Designing a nanobody against a Streptomyces DUF7674 protein

An acidic protein surface is comfortable in water. A binder must pay to strip that water from each carboxylate it covers, and must recover the cost through salt bridges, hydrogen bonds and whatever nonpolar surface it can bury. A largely helical site on the DUF7674 domain-containing protein from Streptomyces poses this problem, with a few hydrophobic side chains scattered among aspartates, glutamates and asparagines.

The target sequence, which may be one domain of the protein, is: MGEDIRFVEELVARIPEFGELYENHVFNMGGEALPHVFFGDVTHATVDSYLGTDPDAPDWRATLRFLEEQFERQVTEITEVIVTSFLDHLPFRGEPGHGIVEHLGPLMARKYRELRPTG

The starting nanobody is: AVQLQASGGGFVQPGGSLRLSCAASGFTIKYRNMGWFRQAPGKEREFVSAIIGMRANTYYADSVKGRFTISRDNSKNTVYLQMNSLRAEDTATYYCARLPPGVLRRFRLAGSYDVWGQGTQVTVSS

All structures and binding changes here are computed, and none is confirmed by measurement. Numbering is sequential along each chain and follows no antibody scheme.

In the starting model, the nanobody's CDR1 loop meets the target's acidic E20, D48, D54 and D56, along with L21, N24 and A45. CDR2 reaches from target N24, F27 and N28 across to V37, D41 and H44, while CDR3 lies along target E20, E23, N24 and F27. Each variant is compared with its parent, the best design up to that point.

The first variant, R106->L, replaces a CDR3 arginine that has no stable contact with the target. It is disfavored by the calculation, and no reliable complex emerges. The contacts do not explain this, although losing positive charge near an acidic target may matter.

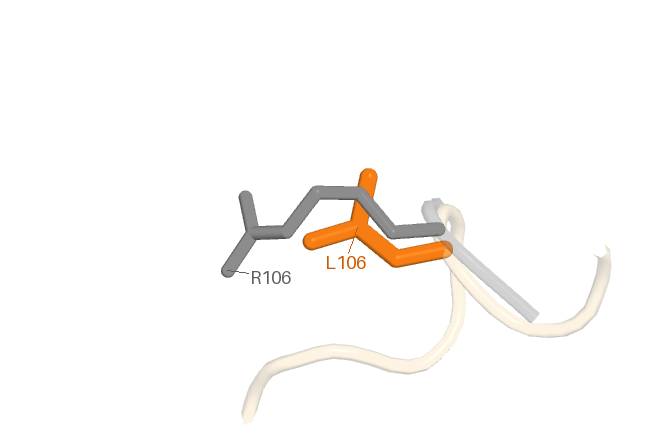
R106->L is overlaid on the parent's pose, with the old side chain gray, the new one orange, and no target residue (otherwise blue) near enough to draw. Each close-up shows one of several predicted models, with close polar atoms joined by dashes; the description keeps to bonds found in a majority of the models.

In CDR1, N33->L replaces an asparagine that hydrogen bonds to target N24. The substitution is predicted to be deleterious, and the binder's placement becomes uncertain. Leucine is similar in size but has no side-chain donor or acceptor, so the amide is probably what this position needs.

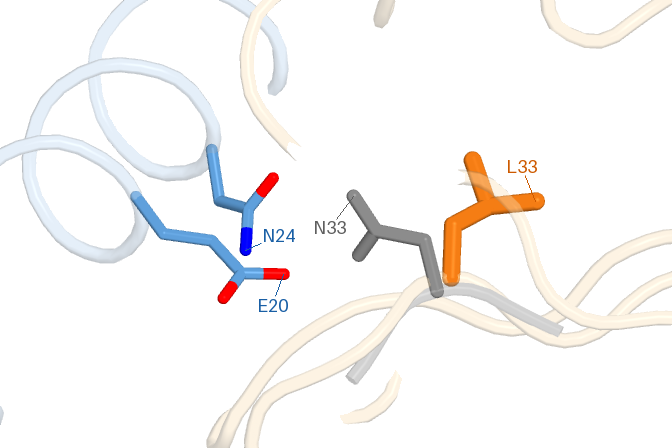
N33->L is overlaid on the parent's pose beside target E20 and N24.

Y31->D changes a CDR1 tyrosine that rests against target L21, A45 and D54 and hydrogen bonds to D48. This variant is far inferior by the score, with no dependable binding geometry. Aspartate likely fails to fill the ring's space while bringing a negative charge toward two target carboxylates.

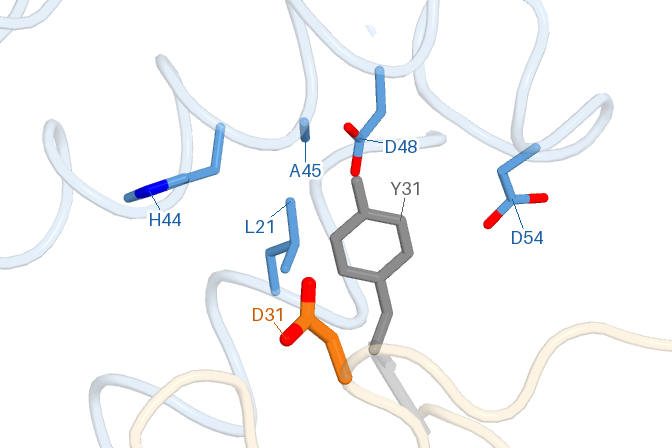
Y31->D is overlaid on the parent's pose among target L21, H44, A45, D48 and D54.

The next variant combines R32->K in CDR1 with V103->Y in CDR3. The arginine forms salt bridges with target E20 and D56, whereas the valine only grazes target E23. The pair outperforms the parent in silico, and both substitutions are carried forward. K32 keeps only the E20 bridge, and Y103 still just brushes E23. Elsewhere, binder Y31 gains a backbone hydrogen bond to target N24, and binder L104 loses its backbone bond to E23. These exchanges offer no clear explanation, and neither substitution can be credited alone.

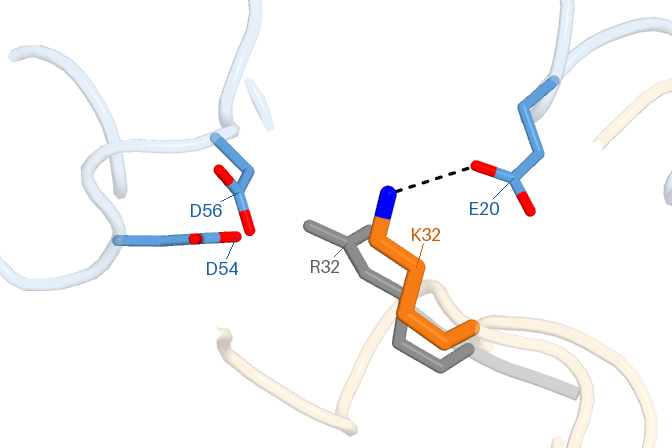
R32->K is shown with target E20, D54 and D56.

Y59->I alters a CDR2 tyrosine that lies against target F27. The calculation favors it, and it becomes part of the parent. Isoleucine keeps the F27 contact, suggesting that nonpolar surface suffices here without a ring. Binder Y103 and L104 gain backbone hydrogen bonds to target E23, while the Y31 backbone bond to N24 disappears. The smaller side chain may let CDR3 settle more closely on the helix.

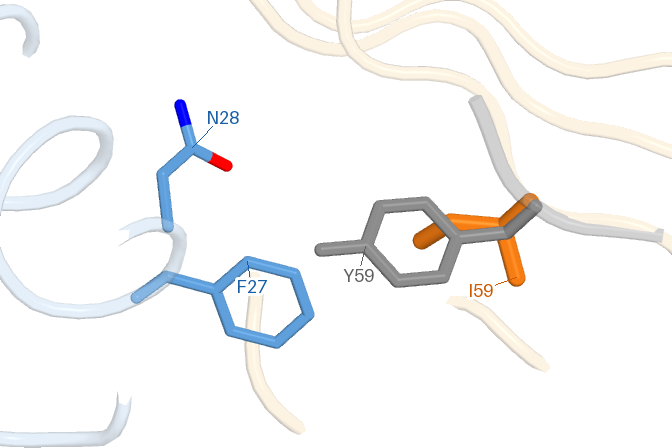
Y59->I is shown with target F27 and N28.

N57->P and L104->N are made together. N57 in CDR2 touches and hydrogen bonds to target N28, and L104 in CDR3 covers target E23, N24 and F27 while bonding to E23 through its backbone. The variant is strongly disfavored by the calculation. Proline still touches N28 but loses the hydrogen bond. N104 bonds to N24 and the E23 backbone and remains against F27. Binder R105 now also meets F27, and Y103 loses its backbone bond to E23. The missing amide at 57, proline's rigidity and the reduced nonpolar surface at 104 could each contribute.

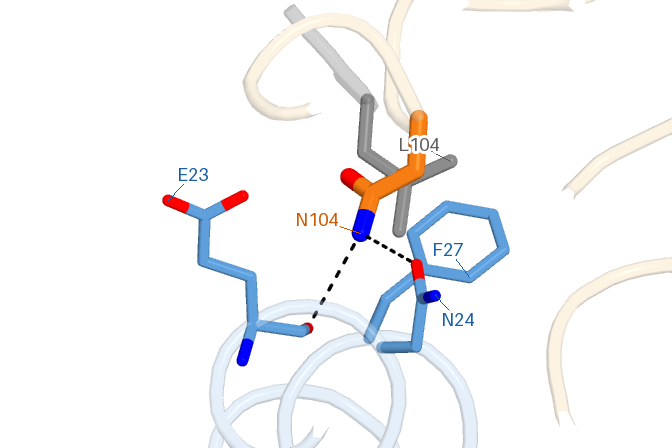
L104->N is shown with target E23, N24 and F27.

P101->N replaces a CDR3 proline that sits against target E20. It underperforms by a wide margin in silico. Asparagine touches E20 too, so the contacts leave the result unexplained. One possibility is that proline's restricted backbone holds the loop in a shape suited to binding.

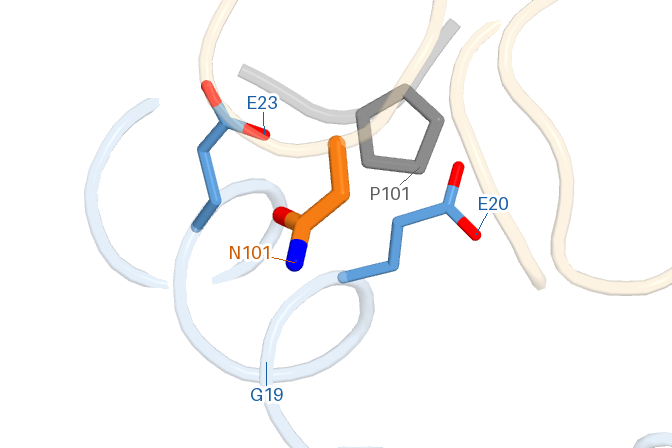
P101->N is shown with target G19, E20 and E23.

L104->K puts a positive charge in place of the leucine spanning target E23, N24 and F27. It is predicted to be highly deleterious, and the complex cannot be modelled with confidence. Although E23 offers an opposite charge, the position probably depends on nonpolar packing, where an ammonium group would be costly to bury.

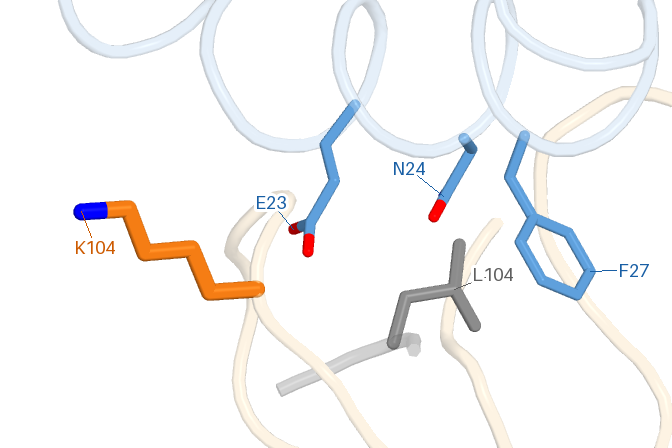
L104->K is overlaid on the parent's pose beside target E23, N24 and F27.

In CDR2, M54->K is paired with R55->N. The methionine lies against target D41 and H44, and the arginine forms a salt bridge with D41 and a hydrogen bond to the backbone of target V37. By the score this variant is far inferior, and its placement is unresolved. Lysine may be a poor substitute for methionine's nonpolar end, and asparagine lacks arginine's reach and charge, but the two effects cannot be separated.

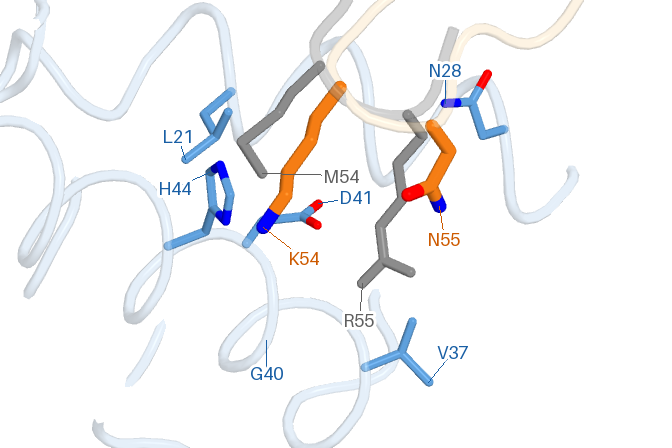
M54->K and R55->N are overlaid on the parent's pose near target L21, V37, D41 and H44.

K32->S shortens the CDR1 residue that forms a salt bridge with target E20. The calculation strongly disfavors it and finds no trustworthy pose. Serine is short and neutral, so the result suggests that a positive charge reaching E20 is important.

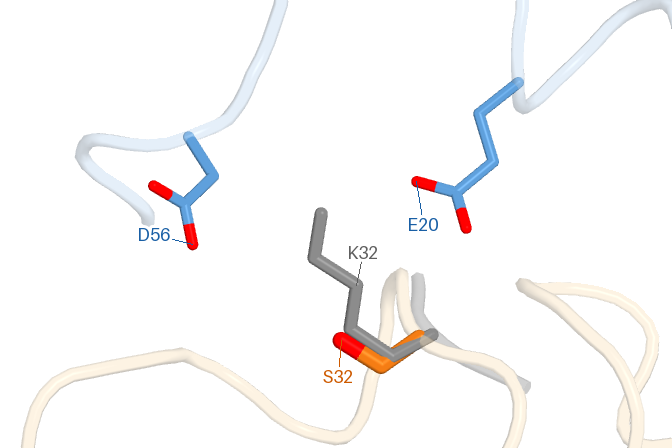
K32->S is overlaid on the parent's pose beside target E20 and D56.

K32->H with L104->Y introduces rings in place of the lysine paired with target E20 and the leucine over target E23, N24 and F27. The combination underperforms heavily in silico, leaving no dependable contacts to inspect. Histidine is mostly uncharged at neutral pH, and tyrosine may be too bulky for the leucine's place. Either or both could be responsible.

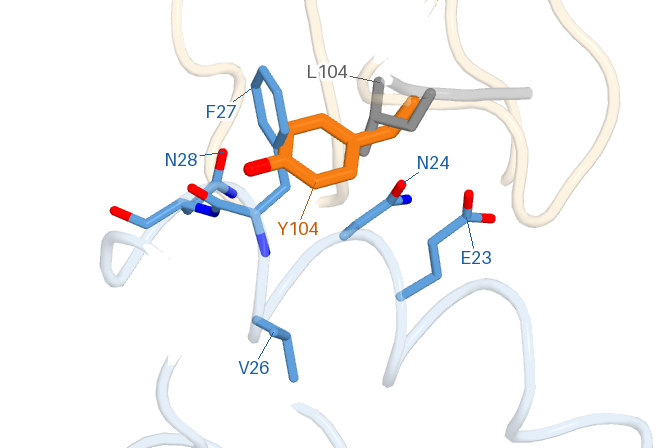
L104->Y is overlaid on the parent's pose among target E23, N24, V26, F27 and N28.

L104->N now appears alone, again replacing the leucine against target E23, N24 and F27. It is inferior to the parent by the score. As before, asparagine bonds to N24 and the E23 backbone and touches F27, while binder Y103 loses its backbone bond. The new hydrogen bonds apparently do not repay what is lost with leucine. The drop is smaller than when N57->P accompanies it, which suggests that the proline carries a cost of its own.

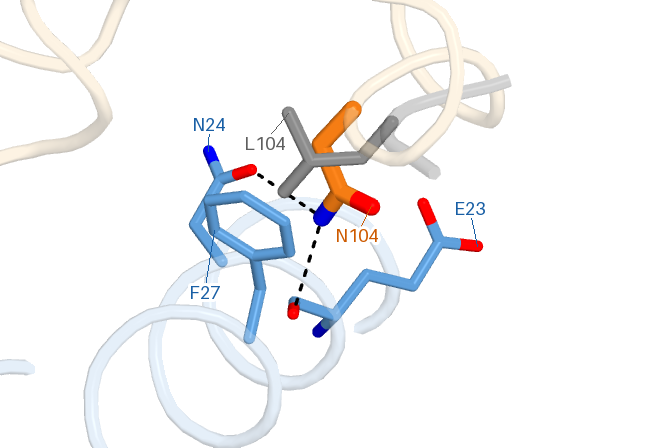
The single substitution L104->N is shown with target E23, N24 and F27.

Another variant joins M54->L, where methionine touches target D41 and H44, to R55->Y, where arginine engages D41 and the V37 backbone. It is predicted to be strongly deleterious. L54 retains both of methionine's contacts. Y55 rests on V37 and D41 and hydrogen bonds to D41, but the salt bridge and the bond to V37 are gone, as is binder Y103's backbone bond to E23. Loss of the charge pair is a plausible cause, though this variant alone cannot establish it.

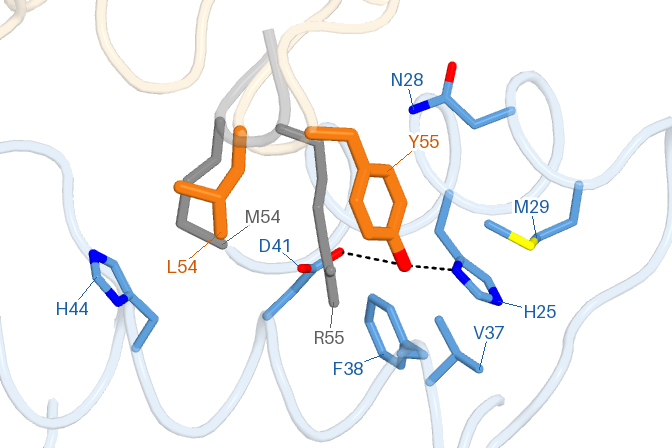
M54->L and R55->Y are shown with target residues including V37, F38, D41 and H44.

M54->L by itself changes only the methionine against target D41 and H44. The calculation strongly favors it, and it is carried forward. Leucine keeps both contacts and adds target L21, so its branched, less flexible side chain probably fits this patch better. The preceding variant differs from this one only by R55->Y, which points to that substitution as the source of its predicted loss.

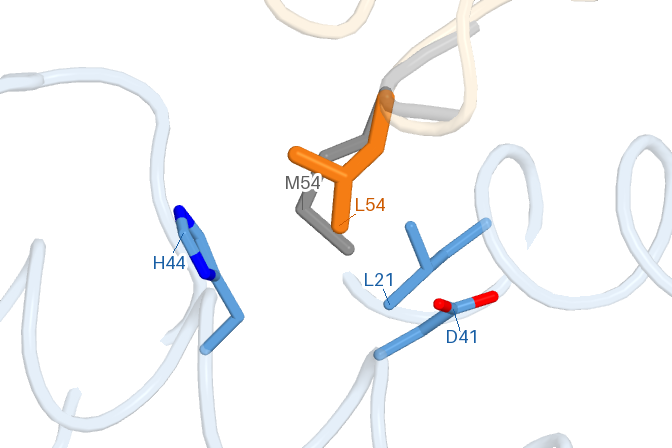
M54->L is shown with target L21, D41 and H44.

Y31->N places a neutral amide where tyrosine contacts target L21, A45 and D54 and bonds to D48. The variant falls far below its parent by the score and yields no reliable pose. Since aspartate and asparagine both fare badly here, charge repulsion cannot be the whole explanation. The ring's packing and the reach of its hydroxyl are the likelier needs.

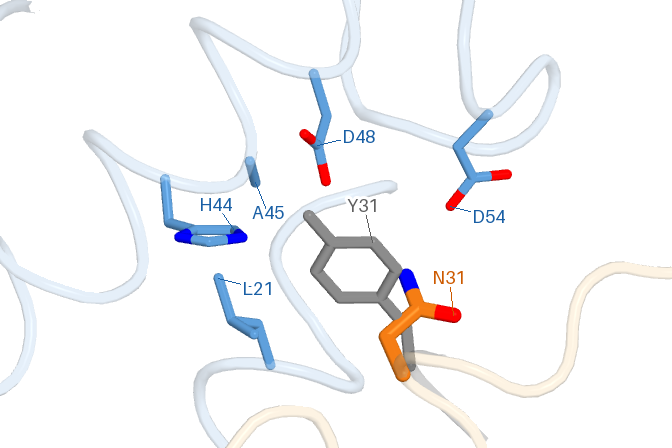
Y31->N is overlaid on the parent's pose among target L21, H44, A45, D48 and D54.

The best design overall carries R32->K, M54->L, Y59->I and V103->Y. It is far superior to the start by the score, and its interface is predicted with confidence.

Its sequence is: AVQLQASGGGFVQPGGSLRLSCAASGFTIKYKNMGWFRQAPGKEREFVSAIIGLRANTIYADSVKGRFTISRDNSKNTVYLQMNSLRAEDTATYYCARLPPGYLRRFRLAGSYDVWGQGTQVTVSS

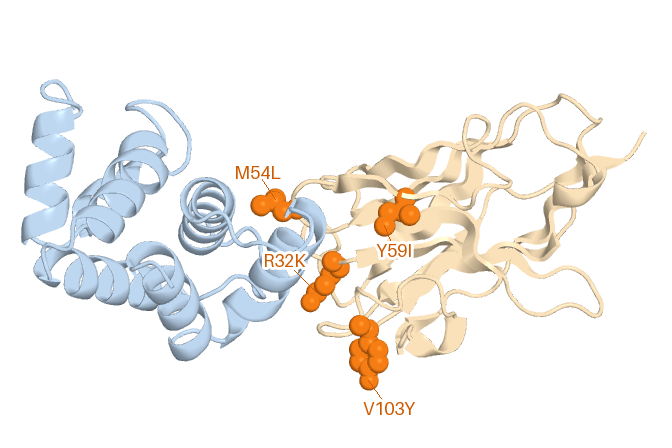
The whole final complex shows the target in pale blue and the binder in pale orange, with side chains that differ from the start as orange spheres.

For this target, the predictions favor long, positive binder side chains placed at particular carboxylates: K30 at D48, K32 at E20 and R55 at D41. Between them they favor well-fitted nonpolar surface, with binder Y31 over target L21 and A45, L54 against L21, D41 and H44, and I59 and L104 around F27. Binder F107 also meets F27, though its role, like that of K30, rests on modelled contacts alone. The predictions further support keeping binder amides at N33 and probably N57, facing target N24 and N28, and proline at 101. They argue against shrinking Y31, removing the positive charge at 32, 55 or even 106, and putting a polar or charged side chain at 104, however attractive the nearby acid looks.